Mutating an antibody Fv against a bacterial DUF6794 domain-containing protein

The starting design is an antibody Fv: VH: EVQLVQSGAEVKKPGDSLKISCKGSGYDFDESLIGWVRQKPGKGLEWMGIIITFDSDTRYSPSSLGQVSISVDKSISTAYLQWSSLKASDTAMYYCARGNFGQPTSPEEKYRIYWGQGTLVTVSS VL: QSVLTQPPSVSAAPGQKVTISCSGSNSNIGIAYVSWYQQLPETAPKLLIYENNKRLSGIPDRFSGSKSGTSATLGITGLQTGDEADYYCGTLDKKTRFSVFGTGTKVTVL

Its target is a bacterial DUF6794 domain-containing protein: MGTDKPQNIEEAVSIVIDAMLSDQKEHLRQIREEDLINEHFGFSLWVRNLLGHWVPPTPEGEGYNPAHPDDISGEITEMIWRRLQNED

Predicted starting complex, target first:
Amino acid sequence: MGTDKPQNIEEAVSIVIDAMLSDQKEHLRQIREEDLINEHFGFSLWVRNLLGHWVPPTPEGEGYNPAHPDDISGEITEMIWRRLQNED
Amino acid sequence: EVQLVQSGAEVKKPGDSLKISCKGSGYDFDESLIGWVRQKPGKGLEWMGIIITFDSDTRYSPSSLGQVSISVDKSISTAYLQWSSLKASDTAMYYCARGNFGQPTSPEEKYRIYWGQGTLVTVSS
Amino acid sequence: QSVLTQPPSVSAAPGQKVTISCSGSNSNIGIAYVSWYQQLPETAPKLLIYENNKRLSGIPDRFSGSKSGTSATLGITGLQTGDEADYYCGTLDKKTRFSVFGTGTKVTVL
């Protein structure tokens, strides 16, 4: 991760998209929505590693953060996938 | 060529500590997912955990969490599986396995796994 | 806990066909790709089938895979003595966020 961590998931998505190569985008674009779960140890793992296992900030000041990096990277993967489906 | 070479067989007693190793070659160690698989005598295969070599992110199966420690030393391309206090039930063959971490060029490469030869650990009183 | 259940053993004569079932759930086989592994005696496992029904390069076409619902099947036709091994299905389990192997099936050539 560079100098600043994302403050929300939209920033995280932007960081990932900016780091993706054209081959990565084409790979992800070709996957069916119902098959994205199979990227858990593929693209989604790459996302987790790229972002340093980032999760959104702990909510409401509770000392416990319920977010899990695997779930967040899966959500980011789906959000990127959806954006790629809408690019023409 | 990709190779994973594991440390030799171990004979131990309950309560002993142990650290076994898996040295990789023929690939970019920093772009690897290294996993450990246990096979108890006469039983099936069981994933114990994985580690991402780049940043040492480590994930454990439910049955392994709190029971073992997985680590890497990137300077010598080596992954480790470690117990602080062995039990007789830890008697098993332990395999390391390397999976693709980076962006694969094909679906087949995404699922390709390279295996070490196995390390037999015998724990008996 | 997530379990992929396989029959403990199957057997047939050389040249015949065997099938190995792998029974799971909606948290694993029902949503994720299934792989199949062969473990010959005294050796590490090797991948045969990925993405439910695709053979790894170099695997003979007498090995085949399929998936329906929450179950998967490995078929071996033209059975040979060299096929005597333990066979495992494997997949991602969404509930544990981790990979799981099936219980294993020993194939015996009579």

Heavy- and light-chain residues carry the prefixes H: and L:, numbered sequentially along each chain; unprefixed residues are the target's. The Fv sits on a largely helical surface. Its heavy chain covers Phe41 and Leu45 and forms salt bridges with Glu39 and Asp70, while its light chain meets Asp35, Ile37, Asn38, His40 and Asp71. Every structure and outcome here is predicted, not measured.

1. Does a variant with H:Ile52 to Val, H:Asp55 to Asn and H:Phe101 to Leu outperform the starting design, our first incumbent? H:Ile52 touches Leu45, H:Asp55 hydrogen-bonds to His53, and H:Phe101 lies against Leu45 and Asn49. No, it is predicted to underperform badly, with no reliable placement on the target. Trimming two neighbours of Leu45 may loosen the packing, though no mutation is tested alone.

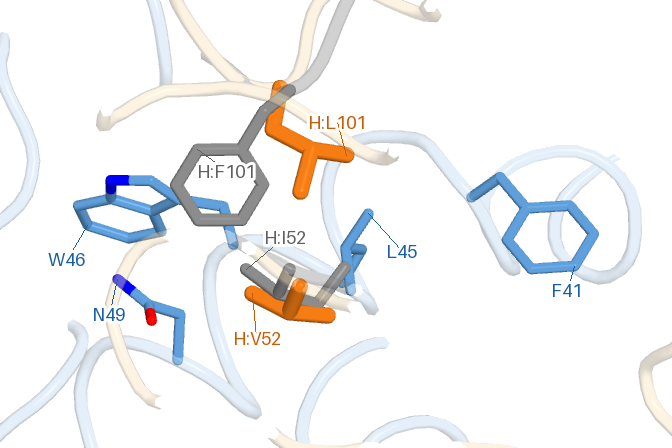
H:Phe101 to Leu and H:Ile52 to Val are overlaid on the earlier pose near Leu45 and Asn49, with old side chains gray, new ones orange and target residues blue. Throughout, dashed lines are the polar contacts of just the one model drawn; some don't hold up in repeat predictions, and the text doesn't count them.

2. Is combining H:Ile52 to Pro, H:Arg59 to Tyr and L:Arg97 to Phe an improvement or a regression? The isoleucine touches Leu45, and the arginines pair with Asp70 and Asp71, respectively. A large predicted regression. No convincing complex emerges, plausibly because neutral rings cannot replace two salt bridges, though proline may also distort the backbone.

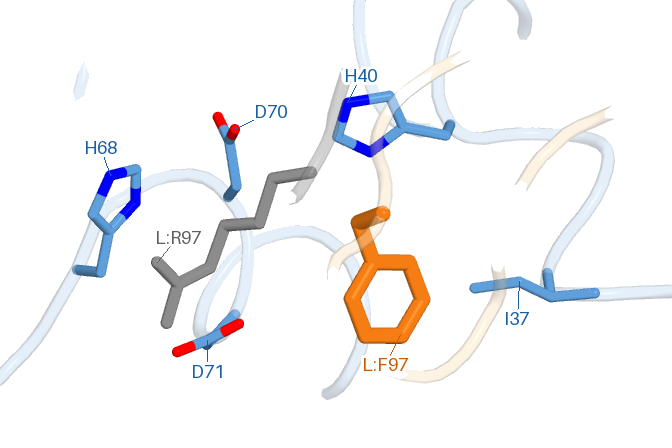
L:Arg97 to Phe is overlaid on the earlier pose near His68, Asp70 and Asp71.

3. Would H:Thr53 to Pro, H:Gln103 to Phe and L:Leu92 to Phe help or hurt? The threonine has no steady contact, the glutamine touches Gln24, and the leucine meets Ile37 and His40. They are predicted to help greatly, and all three carry forward. H:Phe103 nestles among Gln24, His27, Leu28 and Phe43, with a backbone hydrogen bond to Gln24, while H:Pro104 gains Gln24 and His27. L:Phe92 adds Phe41, H:Pro53 finds no steady partner, and L:Arg97 loses a backbone hydrogen bond to His40. The rings probably bury more nonpolar surface, but the credit belongs to the set.

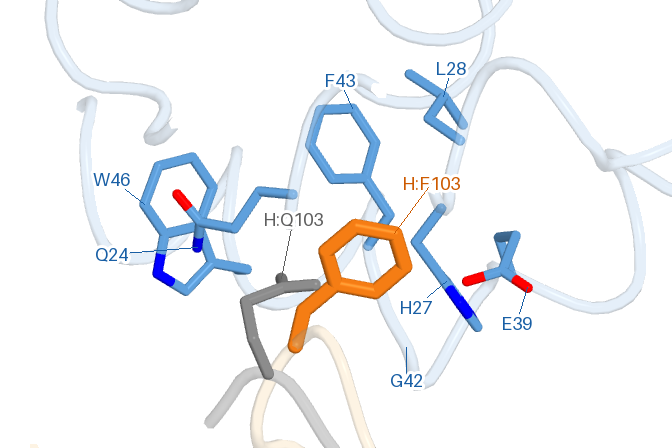
H:Gln103 to Phe appears among Gln24, His27, Leu28 and Phe43.

4. Suppose H:Ile50 to Trp, H:Arg59 to Trp and H:Pro104 to Leu are introduced: what happens? H:Ile50 touches Phe41, H:Arg59 pairs with Asp70 near the like-charged Arg48, and H:Pro104 meets Gln24 and His27. Binding is expected to weaken. H:Trp59 reaches Leu45 and Arg48, and H:Leu104 meets Asp23 and Gln24, but the salt bridge goes and H:Trp50 has no steady contact. H:Phe103 gains Trp46 while losing Leu28 and its hydrogen bond. The new packing apparently cannot repay these losses.

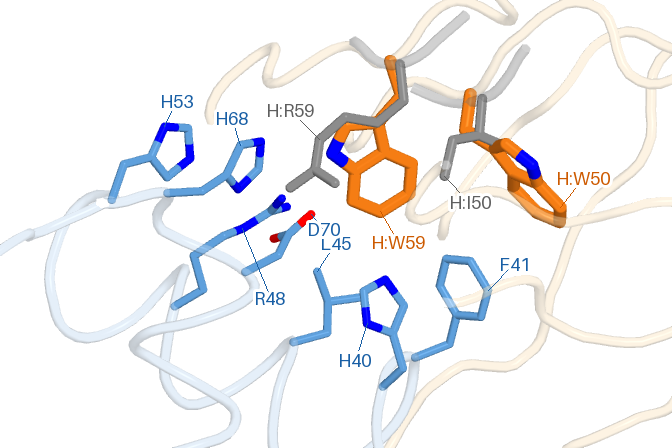
H:Arg59 to Trp and H:Ile50 to Trp appear with Phe41, Leu45, Arg48 and Asp70.

5. Is a variant with H:Phe101 to Trp, L:Tyr33 to Glu and L:Arg97 to Lys a stronger binder? The phenylalanine touches Leu45, the tyrosine hydrogen-bonds to Asp35 and Asn38, and the arginine lies along His68 and Asp70 while pairing with Asp71. No, it is predicted to be much weaker, and its placement is uncertain. Repulsion between the glutamate and Asp35 is one possible cause.

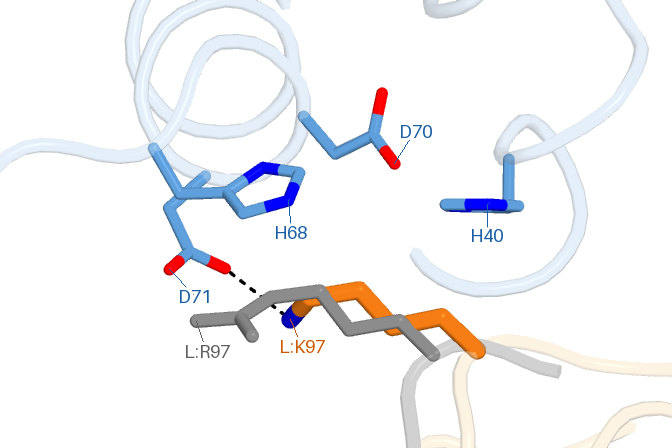
L:Arg97 to Lys appears beside His40, His68, Asp70 and Asp71.

6. Is it fair to say that L:Ala32 to Lys, at a position just grazing Ile37 and Asn38, outperforms the incumbent? No, it underperforms severely in the prediction, which yields no dependable pose. A residue with little contact may still have little room, and a long, charged side chain probably fits poorly here.

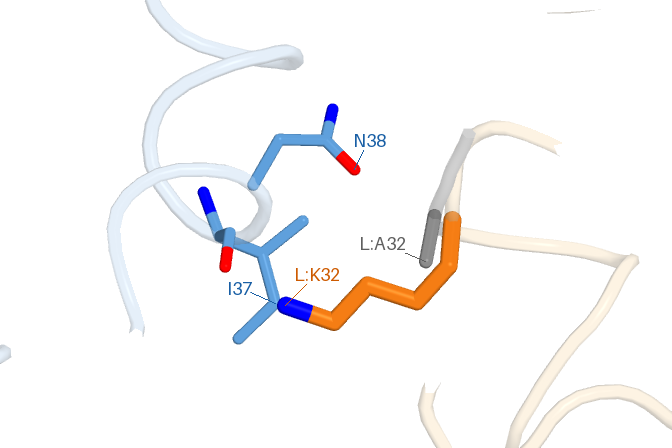
L:Ala32 to Lys is overlaid on the earlier pose beside Ile37 and Asn38.

7. Do H:Pro104 to Leu, L:Lys94 to Phe and L:Arg97 to Tyr amount to an improvement or a regression? The proline touches Gln24 and His27, the lysine Ile37, and the arginine His68, Asp70 and Asp71. A steep regression in predicted binding. No trustworthy complex remains to inspect, but removing the positive partner of Asp71 is a reasonable suspect.

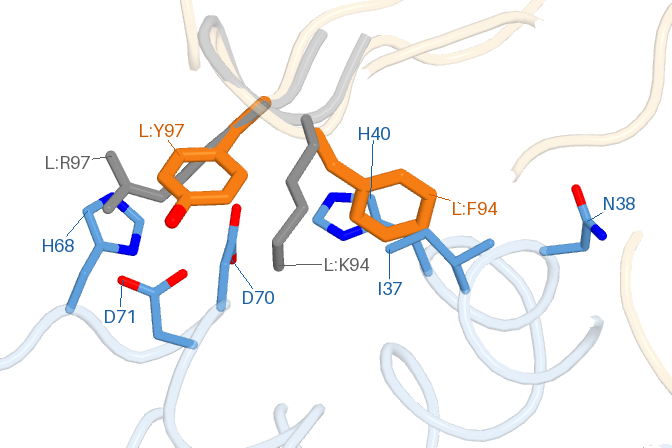
L:Arg97 to Tyr and L:Lys94 to Phe are overlaid on the earlier pose near Ile37, His68 and Asp71.

8. Would H:Ile50 to Val, H:Asp55 to Thr and L:Tyr33 to Leu help or hurt? The first position touches Phe41, the second bonds to His53, and the third holds Asp35 and Asn38. They hurt modelled binding badly. The Fv cannot be placed with confidence, so lost hydrogen bonds and thinner packing are only conjectures.

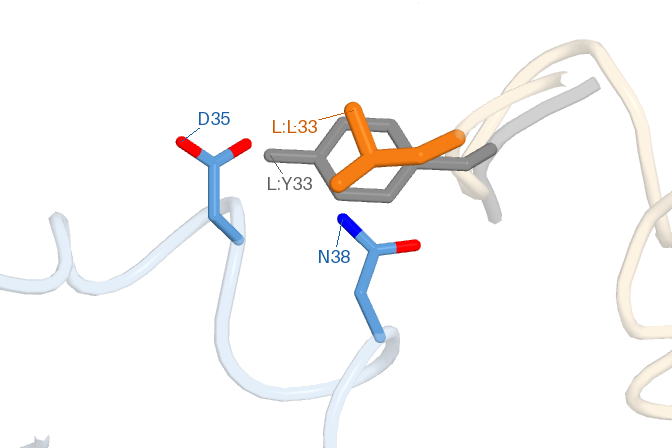
L:Tyr33 to Leu appears with Asp35 and Asn38.

9. Suppose L:Tyr33 to Leu comes alone, replacing the ring against Asp35 and Asn38: what happens then? Predicted binding falls sharply. Leucine keeps the packing and backbone hydrogen bond with Asn38 but loses Asp35 entirely; farther away, H:Phe103 loses its hydrogen bond to Gln24, and H:Pro104 its contact there. Tyrosine's reach and hydroxyl seem to matter, and this mutation could by itself explain the previous outcome.

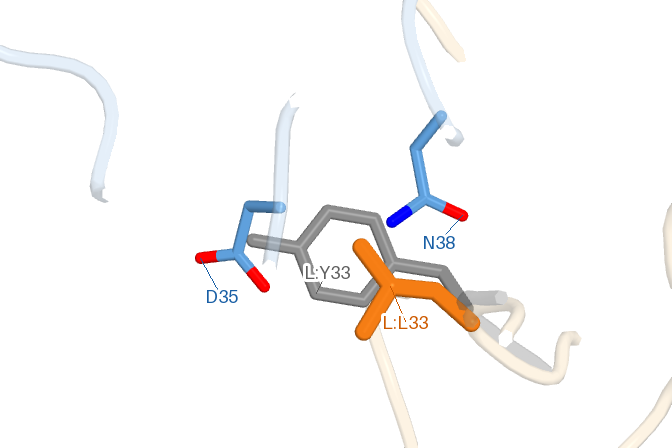
L:Tyr33 to Leu is shown beside Asp35 and Asn38.

10. Does H:Asp55 to Thr alone, changing a hydrogen-bond partner of His53, make a stronger binder? No, it is computed to be weaker. Threonine bonds to Asn49 instead, and contacts around His40, Phe41 and Asn49 reshuffle, with both gains and losses. A carboxylate probably suits His53 better, although the rearrangement clouds the explanation.

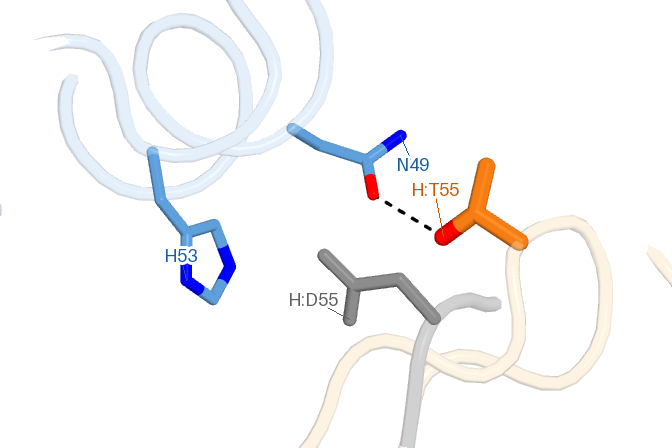
H:Asp55 to Thr appears with Asn49 and His53.

11. Can we say that H:Phe103 to Ser outperforms the incumbent, whose ring sits among Gln24, His27, Leu28 and Phe43? No, it is predicted to underperform. Serine makes no lasting contact, presumably being too small and polar to fill this pocket. That supports a contribution from the ring itself in trial 3.

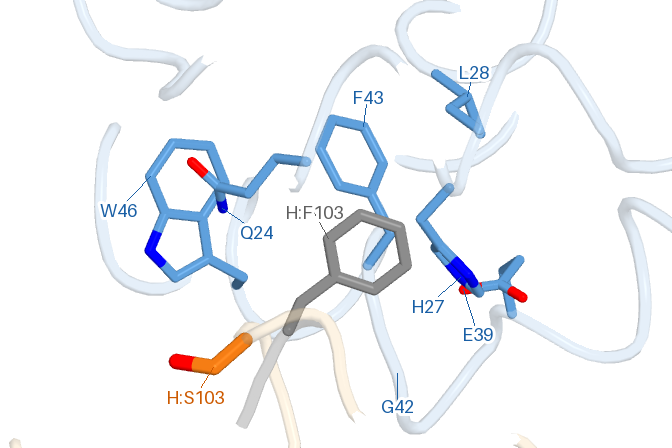
H:Phe103 to Ser appears among Gln24, His27, Leu28 and Phe43.

12. Is H:Phe101 to Thr, at a position resting on Leu45, an improvement or a regression? A predicted improvement, and the variant becomes the incumbent. Threonine still touches Leu45, and H:Phe103 now reaches Glu39 too. The ring appears dispensable, and a compact, branched side chain may let the loop settle more closely.

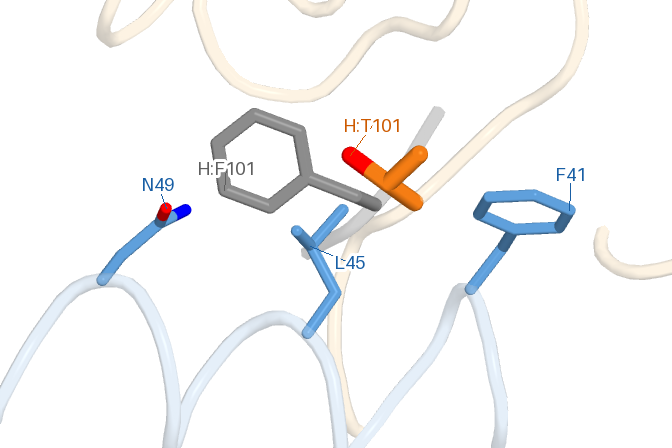
H:Phe101 to Thr appears beside Phe41, Leu45 and Asn49.

13. Would H:Ser56 to Gly, H:Thr101 to Phe and L:Ile31 to Gly help or hurt? The serine has no steady partner, the threonine touches Leu45, and the isoleucine brushes Glu34 and Ile37. They are predicted to hurt greatly. H:Phe101 meets Leu45 and Asn49, but H:Phe103 loses Glu39, and H:Pro104 loses Gln24 and His27. The reversal probably explains part of the drop; the glycines, which make little or no contact, may add unhelpful flexibility.

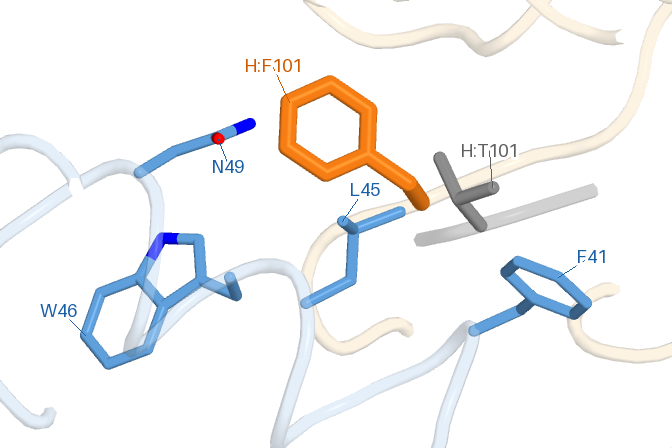
H:Thr101 to Phe appears with Phe41, Leu45, Trp46 and Asn49.

14. Suppose H:Leu33 to Asn, H:Arg59 to Lys and H:Tyr111 to Ile arrive together: what follows? The leucine rests on Phe41, the arginine pairs with Asp70, and the tyrosine skims Asn38. Modelled binding weakens greatly. Lysine keeps the salt bridge and adds a hydrogen bond to His40, but asparagine only grazes Phe41 and Leu45. H:Thr101 loses Leu45, and H:Phe103 loses Leu28 and Glu39. Uncovering Phe41 is a plausible cause, though it is not isolated.

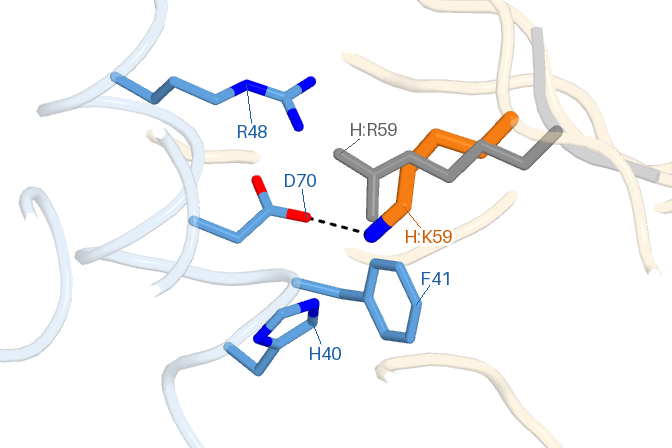
H:Arg59 to Lys appears with His40, Phe41, Arg48 and Asp70.

15. Is a variant with H:Asp30 to Thr, H:Gly99 to Arg and L:Ser99 to Asp a stronger binder? Neither heavy-chain position has a steady contact, and the serine just brushes Phe41. Yes, it is predicted to be stronger, and all three are kept. The new residues engage the target no more than the old, and L:Lys94 loses Ile37, so the contacts do not explain the gain.

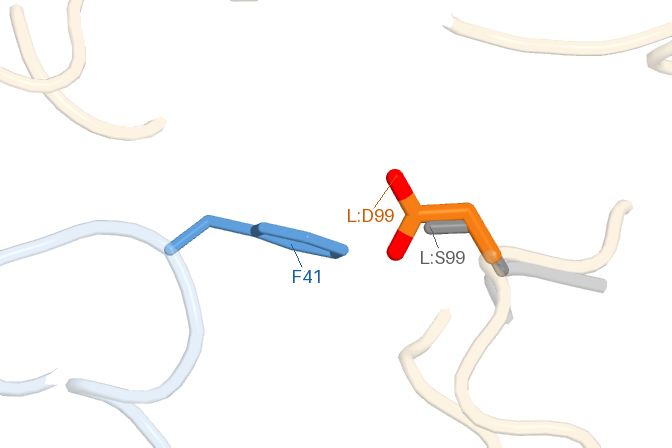
L:Ser99 to Asp appears beside Phe41.

The best design overall combines the mutations of trials 3, 12 and 15 and is predicted to bind far better than the start: VH: EVQLVQSGAEVKKPGDSLKISCKGSGYDFTESLIGWVRQKPGKGLEWMGIIIPFDSDTRYSPSSLGQVSISVDKSISTAYLQWSSLKASDTAMYYCARRNTGFPTSPEEKYRIYWGQGTLVTVSS VL: QSVLTQPPSVSAAPGQKVTISCSGSNSNIGIAYVSWYQQLPETAPKLLIYENNKRLSGIPDRFSGSKSGTSATLGITGLQTGDEADYYCGTFDKKTRFDVFGTGTKVTVL

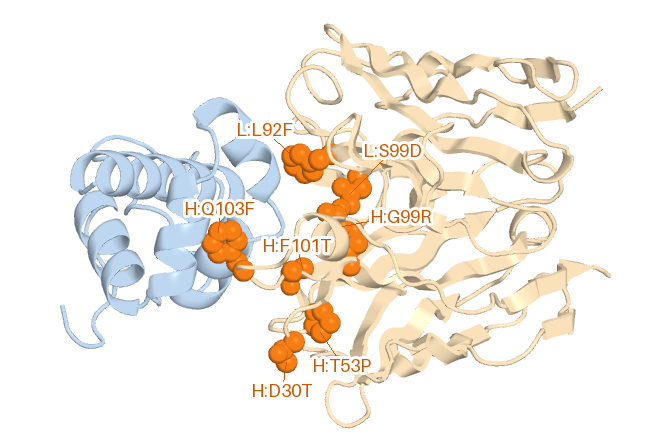
The final complex shows the target in pale blue, the binder in pale orange and side chains that differ from the start as orange spheres.

What, then, does this target want? The predictions favor an aromatic ring at H:Phe103, set among Gln24, His27, Leu28 and Phe43 with H:Pro104 alongside, and compact threonine over phenylalanine at H:101. The favored designs give Phe41 nonpolar cover from H:Leu33, H:Ile50 and L:Phe92, and rest H:Ile52 on Leu45. Around that core they keep matched polar partners: L:Tyr33 for Asp35 and Asn38, H:Asp55 for His53, and H:Arg59 and L:Arg97 for Asp70 and Asp71.

The predictions argue most directly against lysine at L:32, leucine at L:33, threonine at H:55 and serine at H:103. Less certainly, since those mutations come in groups, they also discourage thinning the cover over Phe41 or trading either salt-bridging arginine for an aromatic ring.